Antibody Fv variants against TnpA

The target is TnpA from Helicobacter pylori: MRKNHYPLRGYISTNRSKHNLKAHLILVCKYRKKLLQGDLNNFIKSVIDEIATQSHFIIIAMESDIDHLHLMVQYIPRMSISSIIAKIKQITTYRVWRDKRFIPLLQKHFWKEKLFGLMDFCLLYR

The starting Fv, numbered sequentially along each chain: VH: QVQLQQSGPRLVRPSQTLSLTCAISGDSVSAGFVAWSWIRQSPSRGLEWLGRTFYLDSWNNDYAVSVKSRITVNPDTSRNQFTLQLNSVTPEDTALYYCARFAYQTGALDIWGQGTLVTVSS VL: QSALTQPASVSGSPGQSITISCTGTSSDVGDLKDLSWYQQHPDKAPKVLLYEVSKRASGVSSRFSGSKSGNTASLTISGLQAEDQADYHCSSVDIDIKWVFGGGTKLTVL

A model of the two together, with the target as the first chain:
Amino acid sequence: MRKNHYPLRGYISTNRSKHNLKAHLILVCKYRKKLLQGDLNNFIKSVIDEIATQSHFIIIAMESDIDHLHLMVQYIPRMSISSIIAKIKQITTYRVWRDKRFIPLLQKHFWKEKLFGLMDFCLLYR
Amino acid sequence: QVQLQQSGPRLVRPSQTLSLTCAISGDSVSAGFVAWSWIRQSPSRGLEWLGRTFYLDSWNNDYAVSVKSRITVNPDTSRNQFTLQLNSVTPEDTALYYCARFAYQTGALDIWGQGTLVTVSS
Amino acid sequence: QSALTQPASVSGSPGQSITISCTGTSSDVGDLKDLSWYQQHPDKAPKVLLYEVSKRASGVSSRFSGSKSGNTASLTISGLQAEDQADYHCSSVDIDIKWVFGGGTKLTVL
């Protein structure tokens, strides 16, 4: 079970302007690669926790299943779901490629010169 | 050798759109593990990151808050280049504009264009 | 601009060692693990010198070294030479992977 002890900053500062939006995000590894296991899975979840802590949204629930991740978020109306997804995808991709533990695994699965956009070990929104 | 070559008008009138192009040789605009960035430099602001375009599953953009409402950065895969458009310019947008490659592997801007001094005045 | 602070200028004589500091706030720029240094000669584009605090870019002399202590990174130039006279910029990414630059330091070789 996931716990977030930081209040949603925008939600609180708007004096409860009646919008408490929730969304279920399903993020799938690119090409359905079975990458969400072991250290990489734990690392990605920790990065997503960091993003929520430093952003204006709350993670209500987060569960992974080998090739996809289910994420329930609570956010405010001035945020768009597409921007939350883009932030999650961009930051997780950056952080994973900057961690030397994971580079050999990612290079093995994602050939850079033969495929456009090969830097995503990707969590795709469905 | 990766090189970035800039082009575009050097004088723009207030309220018009500043448009610059960065042509890439030795790499692909759709290459993984990089982002294609625009930075500007002025005496009053120093170096200022403006935004980037990058391919992650699809084309994505990310912009500095200070210019977010006015900026667009677009890739052009057929010409292997990327562009900057900055709308509704004022004299405060006068600066030396650079394109640069951000490399995920190093976490640094490792290749820079030659720079284009853009003056915004009537 | 307040996220990374550099001295405005530094000077040294040929052969000396000089150090340029770059101090960040801990909340926006983290632990500076992705901090990079750029050299910029007059009328030229910046050129990356160091990345990941202390790693030299290809072709950069071993006279350039980097270190970090707490929230302060340092660029050290040993055996100062006339051609080292330039502007030096530190840069890091923030928590949203947006670039942040220091204000720059003008190095004068006396």

All structures and outcomes here are computed predictions, and none has been tested in the laboratory.

Step 1. What happens with light I97Q, where Ile97 in CDR-L3 rests against target Ile91 and Tyr94? Prediction: The variant ranks far worse than the start, which remains the current lead. No reliable binding pose emerges. Glutamine's polar amide is probably a poor substitute for a branched hydrocarbon on this hydrophobic patch.

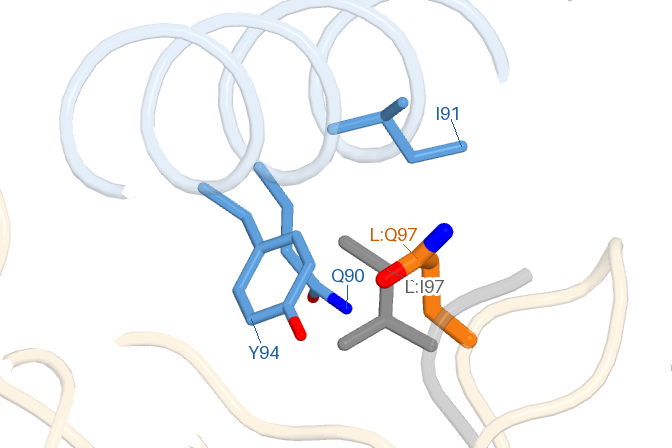
Light I97Q is overlaid on the earlier pose near target Gln90, Ile91 and Tyr94, with the old side chain gray, the new one orange and target residues blue. These views use one predicted model apiece and draw its polar contacts as dashes; the discussion ignores those that don't recur across predictions.

Step 2. How do heavy G32S, Y55F and Y104G fare together? Gly32 has no steady contact, Tyr55 grazes target Phe116, and Tyr104 in CDR-H3 lies against target Tyr94, with a backbone hydrogen bond to target Arg98. Prediction: They rank far worse and are dropped. The Fv cannot be placed with confidence. Removing the ring beside target Tyr94 and loosening the loop is the likeliest cause, though no mutation is tested alone.

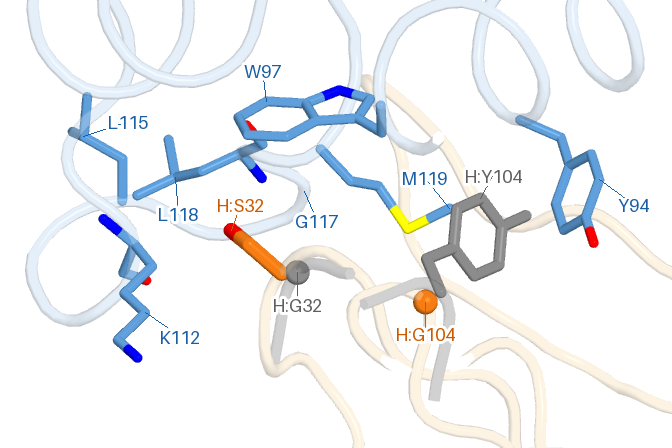
Heavy Y104G and G32S are overlaid on the earlier pose, with target Tyr94, Trp97, Leu115 and Leu118.

Step 3. What about heavy G32A with light I95V and I97R? Heavy Gly32 lacks a steady partner, light Ile95 contacts target Gln54, and light Ile97 covers target Ile91 and Tyr94. Prediction: This combination ranks far worse, so the start stays. Its pose is uncertain. As in step 1, a polar group replaces light Ile97, suggesting that the patch needs a nonpolar partner, although the other mutations may contribute.

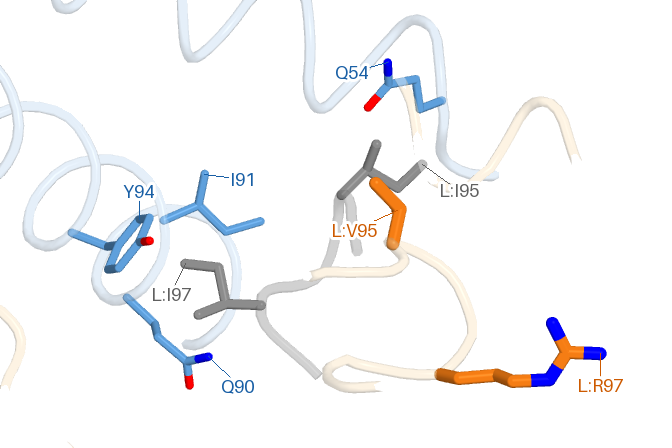
Light I97R and I95V are overlaid on the earlier pose, with target Gln54, Ile91 and Tyr94.

Step 4. What does heavy N60L do at a CDR-H2 position where asparagine makes no steady target contact? Prediction: It ranks better and becomes the current lead. Leu60 just brushes target Ala86. A nonpolar side chain plausibly suits alanine's methyl group, but so faint a contact hardly explains the gain.

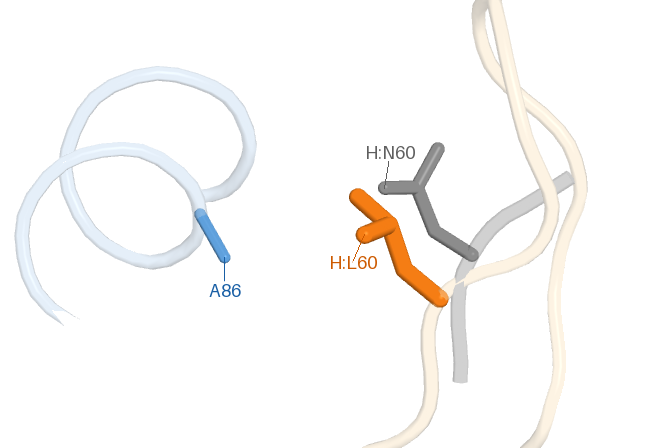
Heavy N60L is shown with target Ala86.

Step 5. What follows from heavy F33G, which removes a CDR-H1 ring lying against target Trp97, Leu115 and Phe116? Prediction: The design ranks better, and F33G joins N60L in the current lead. Gly33 only skims target Leu118, while heavy Leu60 gains packing against target Gln90. Losing the bulky ring may let the heavy chain settle more comfortably against the target helix.

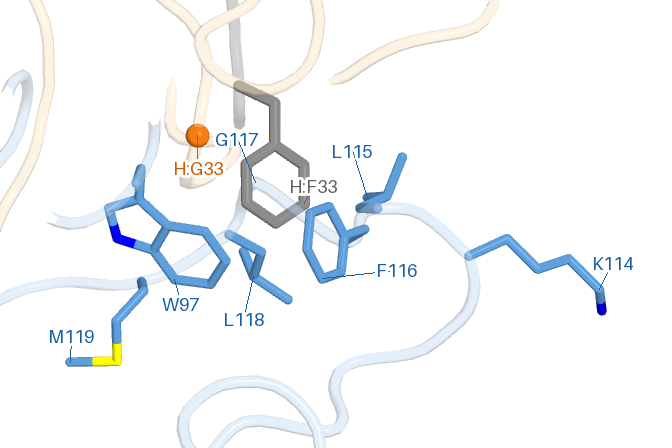
Heavy F33G is shown with target Trp97, Leu115, Phe116 and Leu118.

Step 6. How does the current lead respond to heavy V29I, L56R and L60N? Val29 has no steady contact. In CDR-H2, Leu56 meets target Lys89, Thr93 and Asp120, and Leu60 now sits against target Ala86, Lys89 and Gln90. Prediction: The result ranks far worse and is set aside. No dependable pose is found. Arginine may be repelled by target Lys89, and L60N reverses the gain of step 4, but the effects cannot be separated.

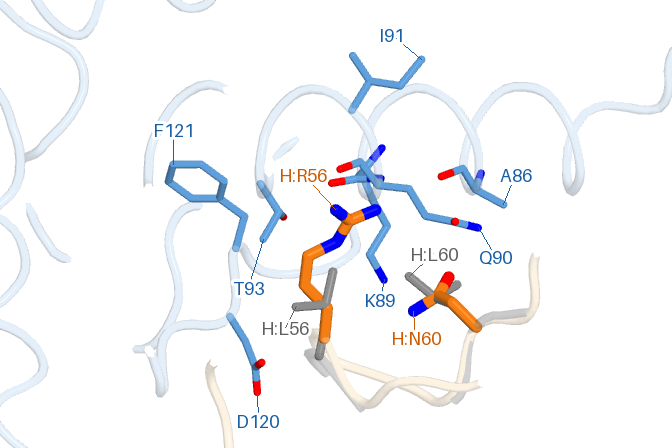
Heavy L56R and L60N are overlaid on the earlier pose, with target Ala86, Lys89, Gln90, Thr93 and Asp120.

Step 7. What is the effect of heavy D57I, given that Asp57 in CDR-H2 forms a salt bridge with target Lys89? Prediction: Isoleucine ranks far worse, and aspartate stays. Ile57 lies against target Asp120 and the pose shifts. Heavy Leu56 and Tyr104 pick up target Phe116, and heavy Asp62 reaches target Gln90. However, heavy Leu60 leaves target Ala86 and Gln90, and heavy Tyr104 leaves target Thr93. The salt bridge probably helps hold the loop in register.

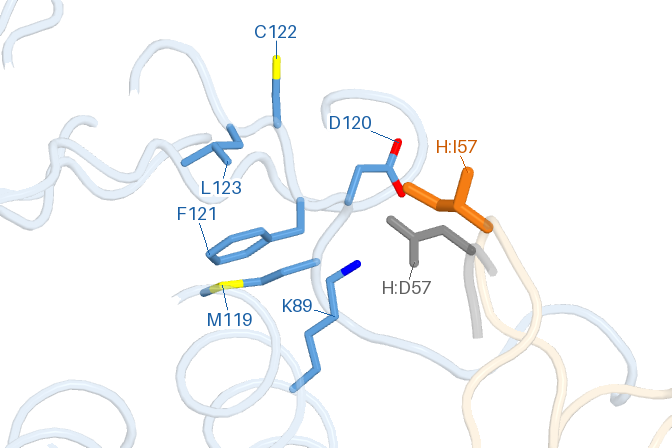
Heavy D57I is shown with target Lys89 and Asp120.

Step 8. Where do heavy G32N, D57S and Q105S leave the design? Gly32 now grazes target Leu115 and Leu118, and Asp57 pairs with target Lys89. Gln105 in CDR-H3 contacts target Phe116 and has a backbone hydrogen bond to target Arg98. Prediction: It ranks worse than the current lead, which stands. Asn32 has no steady contact, Ser57 hydrogen-bonds to target Lys89 and Asp120, and Ser105 keeps only the backbone bond. Neutral hydrogen bonds may not make up for the salt bridge, though the lost packing could also matter.

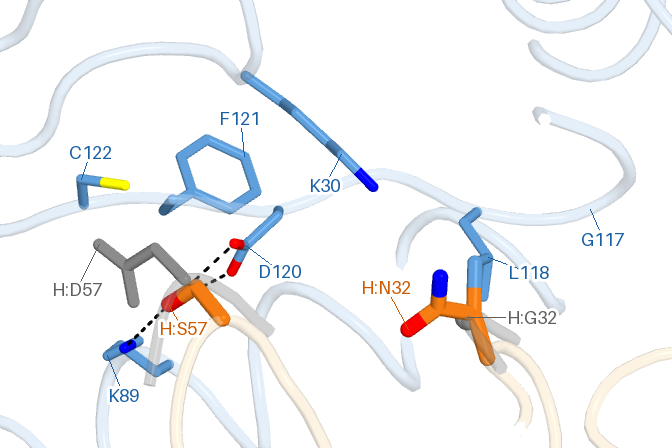
Heavy D57S and G32N are shown with target Lys89, Leu118 and Asp120.

Step 9. What if heavy F54Y and G107P are combined with light E52Q? Heavy Phe54 rests on target Gln90, and heavy Gly107 lightly touches target Arg98. Light Glu52 in CDR-L2 lies along that arginine and forms salt bridges with it and target Lys100. Prediction: The trio ranks far worse and is not kept. Its placement on the target is unresolved. Neutralizing Glu52 presumably costs both salt bridges, and proline may also distort CDR-H3.

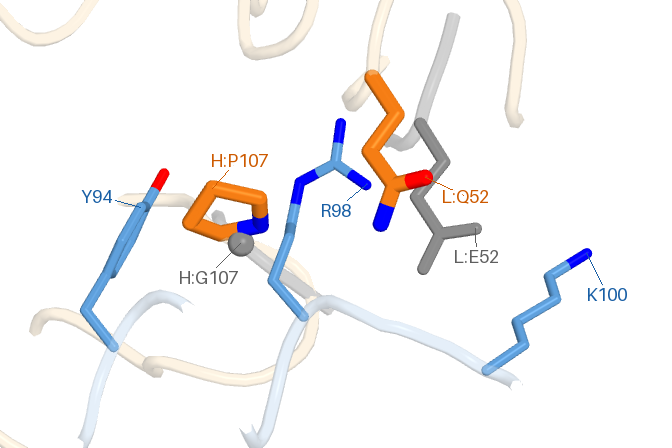
Light E52Q and heavy G107P are shown with target Tyr94, Arg98 and Lys100.

Step 10. How does heavy T106Q compare, where Thr106 in CDR-H3 only just reaches target Arg98? Prediction: It ranks about the same, leaving the current lead in place. Gln106 touches the arginine just as lightly, and heavy Leu60 loses its packing on target Gln90. The side chain at heavy 106 seems to contribute little.

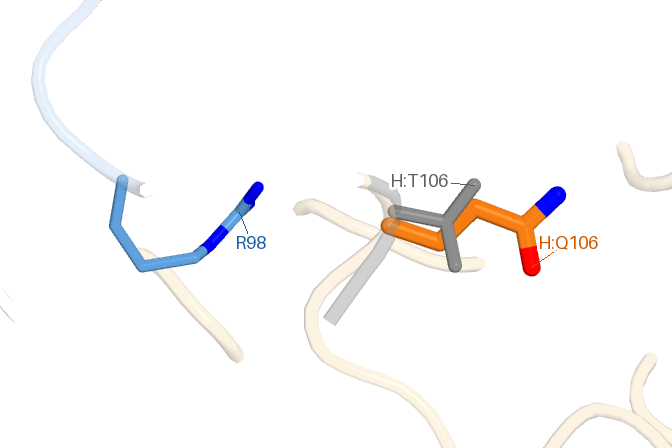
Heavy T106Q is shown with target Arg98.

Step 11. What comes of light D34Y, where Asp34 in CDR-L1 hydrogen-bonds to target Tyr94 and forms a salt bridge with target Arg98? Prediction: This single mutation ranks far worse and is discarded. No trustworthy pose results. Tyrosine lacks the negative charge and is probably too large for a site where a short carboxylate serves both target residues.

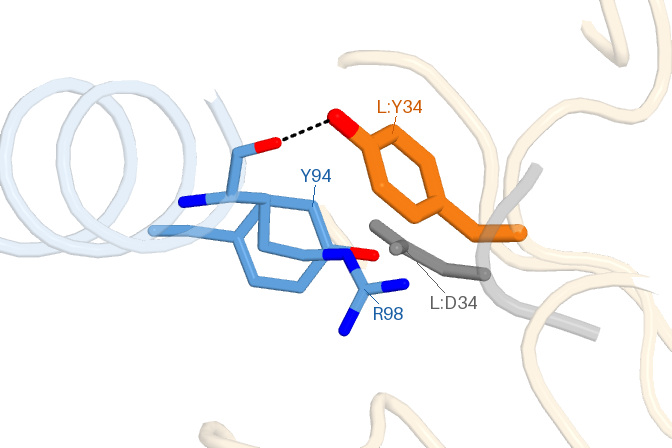
Light D34Y is shown with target Tyr94 and Arg98.

Step 12. How do heavy D57N and N61Y perform alongside light I95M? Heavy Asp57 pairs with target Lys89, heavy Asn61 has a backbone hydrogen bond to target Gln90, and light Ile95 leans on target Gln54. Prediction: Together they rank worse, and none is carried forward. Tyr61 and Met95 preserve the old contacts, whereas Asn57 merely brushes target Lys30, Lys89, Asp120 and Leu123. Since asparagine is close to aspartate in shape, the missing charge is the likeliest cause, consistent with steps 7 and 8.

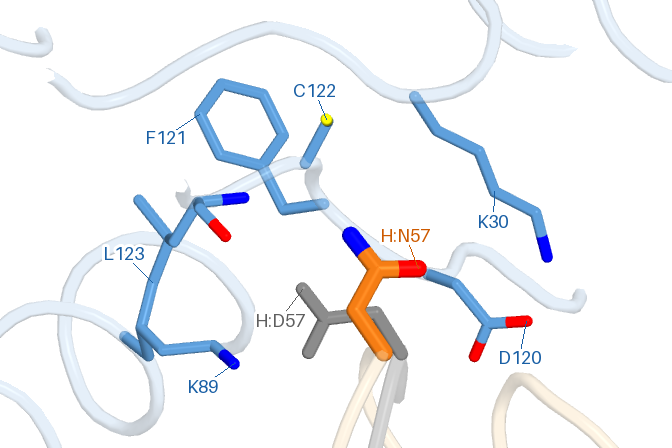
Heavy D57N is shown with target Lys30, Lys89, Asp120 and Leu123.

Step 13. What happens with heavy F54E and Y104L plus light V93T? Heavy Phe54 rests on target Gln90. Heavy Tyr104 contacts target Thr93 and Tyr94, with a backbone bond to target Arg98, and light Val93 in CDR-L3 also meets target Tyr94. Prediction: The variant ranks better, and all three mutations enter the current lead. Glu54 hydrogen-bonds to target Gln90, Leu104 keeps the backbone bond while fitting against target Tyr94, Trp97 and Arg98, and light Thr93 still meets target Tyr94. The pose shifts: heavy Leu56 gains target Gln90, heavy Arg52 loses its hydrogen bond to that residue, and heavy Asp57 presses against target Lys89 while nearing the like-charged target Asp120. A polar partner for the glutamine and a snugger fit for leucine may both help, but no single mutation can be credited.

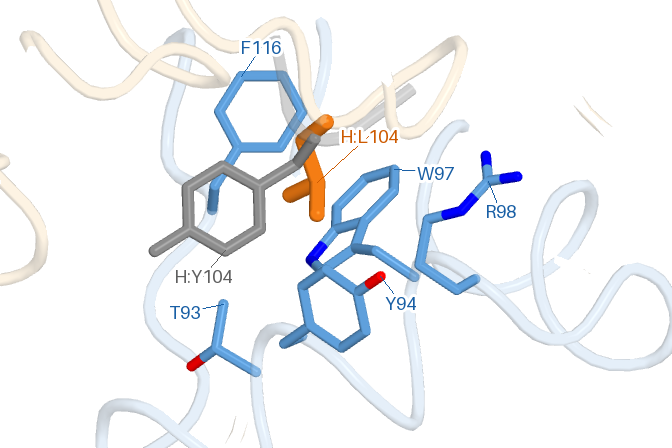
Heavy Y104L is shown with target Thr93, Tyr94, Trp97 and Arg98.

Step 14. What does heavy Q105W do, where Gln105 makes a backbone hydrogen bond to target Arg98? Prediction: The ranking is essentially unchanged, so glutamine stays. Trp105 makes the same bond, which probably depends little on the side chain.

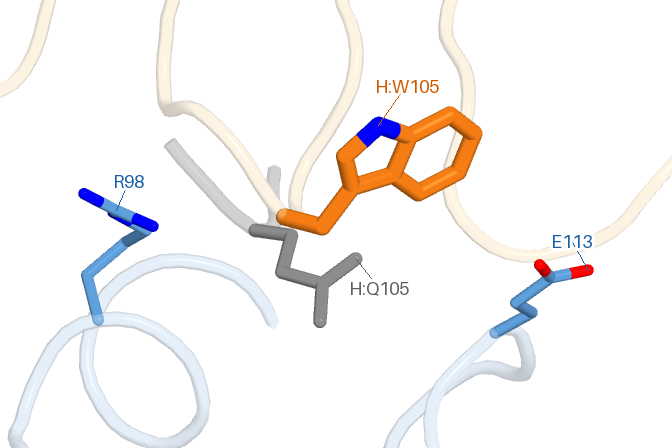
Heavy Q105W is shown with target Arg98 and Glu113.

The best design is the one from step 13. It carries heavy F33G, F54E, N60L and Y104L with light V93T, ranks far better than the start, and has a confidently predicted interface.

Its sequence: VH: QVQLQQSGPRLVRPSQTLSLTCAISGDSVSAGGVAWSWIRQSPSRGLEWLGRTEYLDSWLNDYAVSVKSRITVNPDTSRNQFTLQLNSVTPEDTALYYCARFALQTGALDIWGQGTLVTVSS VL: QSALTQPASVSGSPGQSITISCTGTSSDVGDLKDLSWYQQHPDKAPKVLLYEVSKRASGVSSRFSGSKSGNTASLTISGLQAEDQADYHCSSTDIDIKWVFGGGTKLTVL

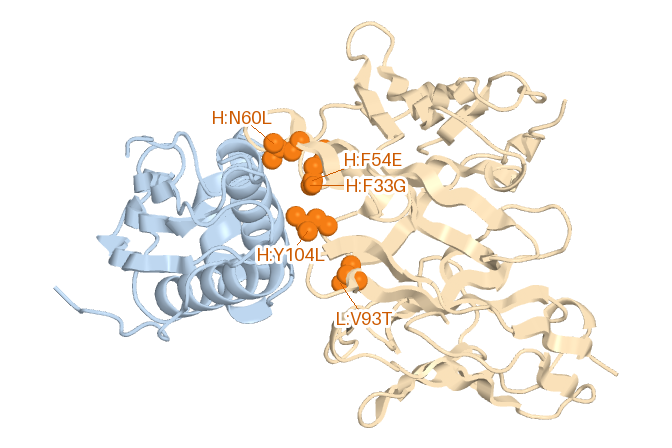
The final complex shows the target in pale blue and the binder in pale orange, with side chains that differ from the start as orange spheres.

What does TnpA want from a binder? The predictions favor hydrophobic cover around target Tyr94, supplied by heavy Phe102, heavy Leu104 and light Ile97, which also reaches target Ile91. They also favor acidic partners for the target's basic residues: light Asp34 for Arg98, light Glu52 for Arg98 and Lys100, and heavy Asp57 for Lys89. Light Asp96 pairs with target Lys87, though neither it nor heavy Phe102 is varied. Leucines at heavy 56 and 60 suit the helix from target Ala86 to Thr93, and glycine is preferred to phenylalanine at heavy 33. Heavy 105 and 106 bond to target Arg98 through the backbone, and each tolerates the single mutation tried.

The clearest things to avoid are a polar residue at light 97 and a bulky neutral replacement for light Asp34 or heavy Asp57. Glycine at heavy 104, arginine at heavy 56 and glutamine at light 52 also look unfavorable, though that evidence comes only from combined mutations.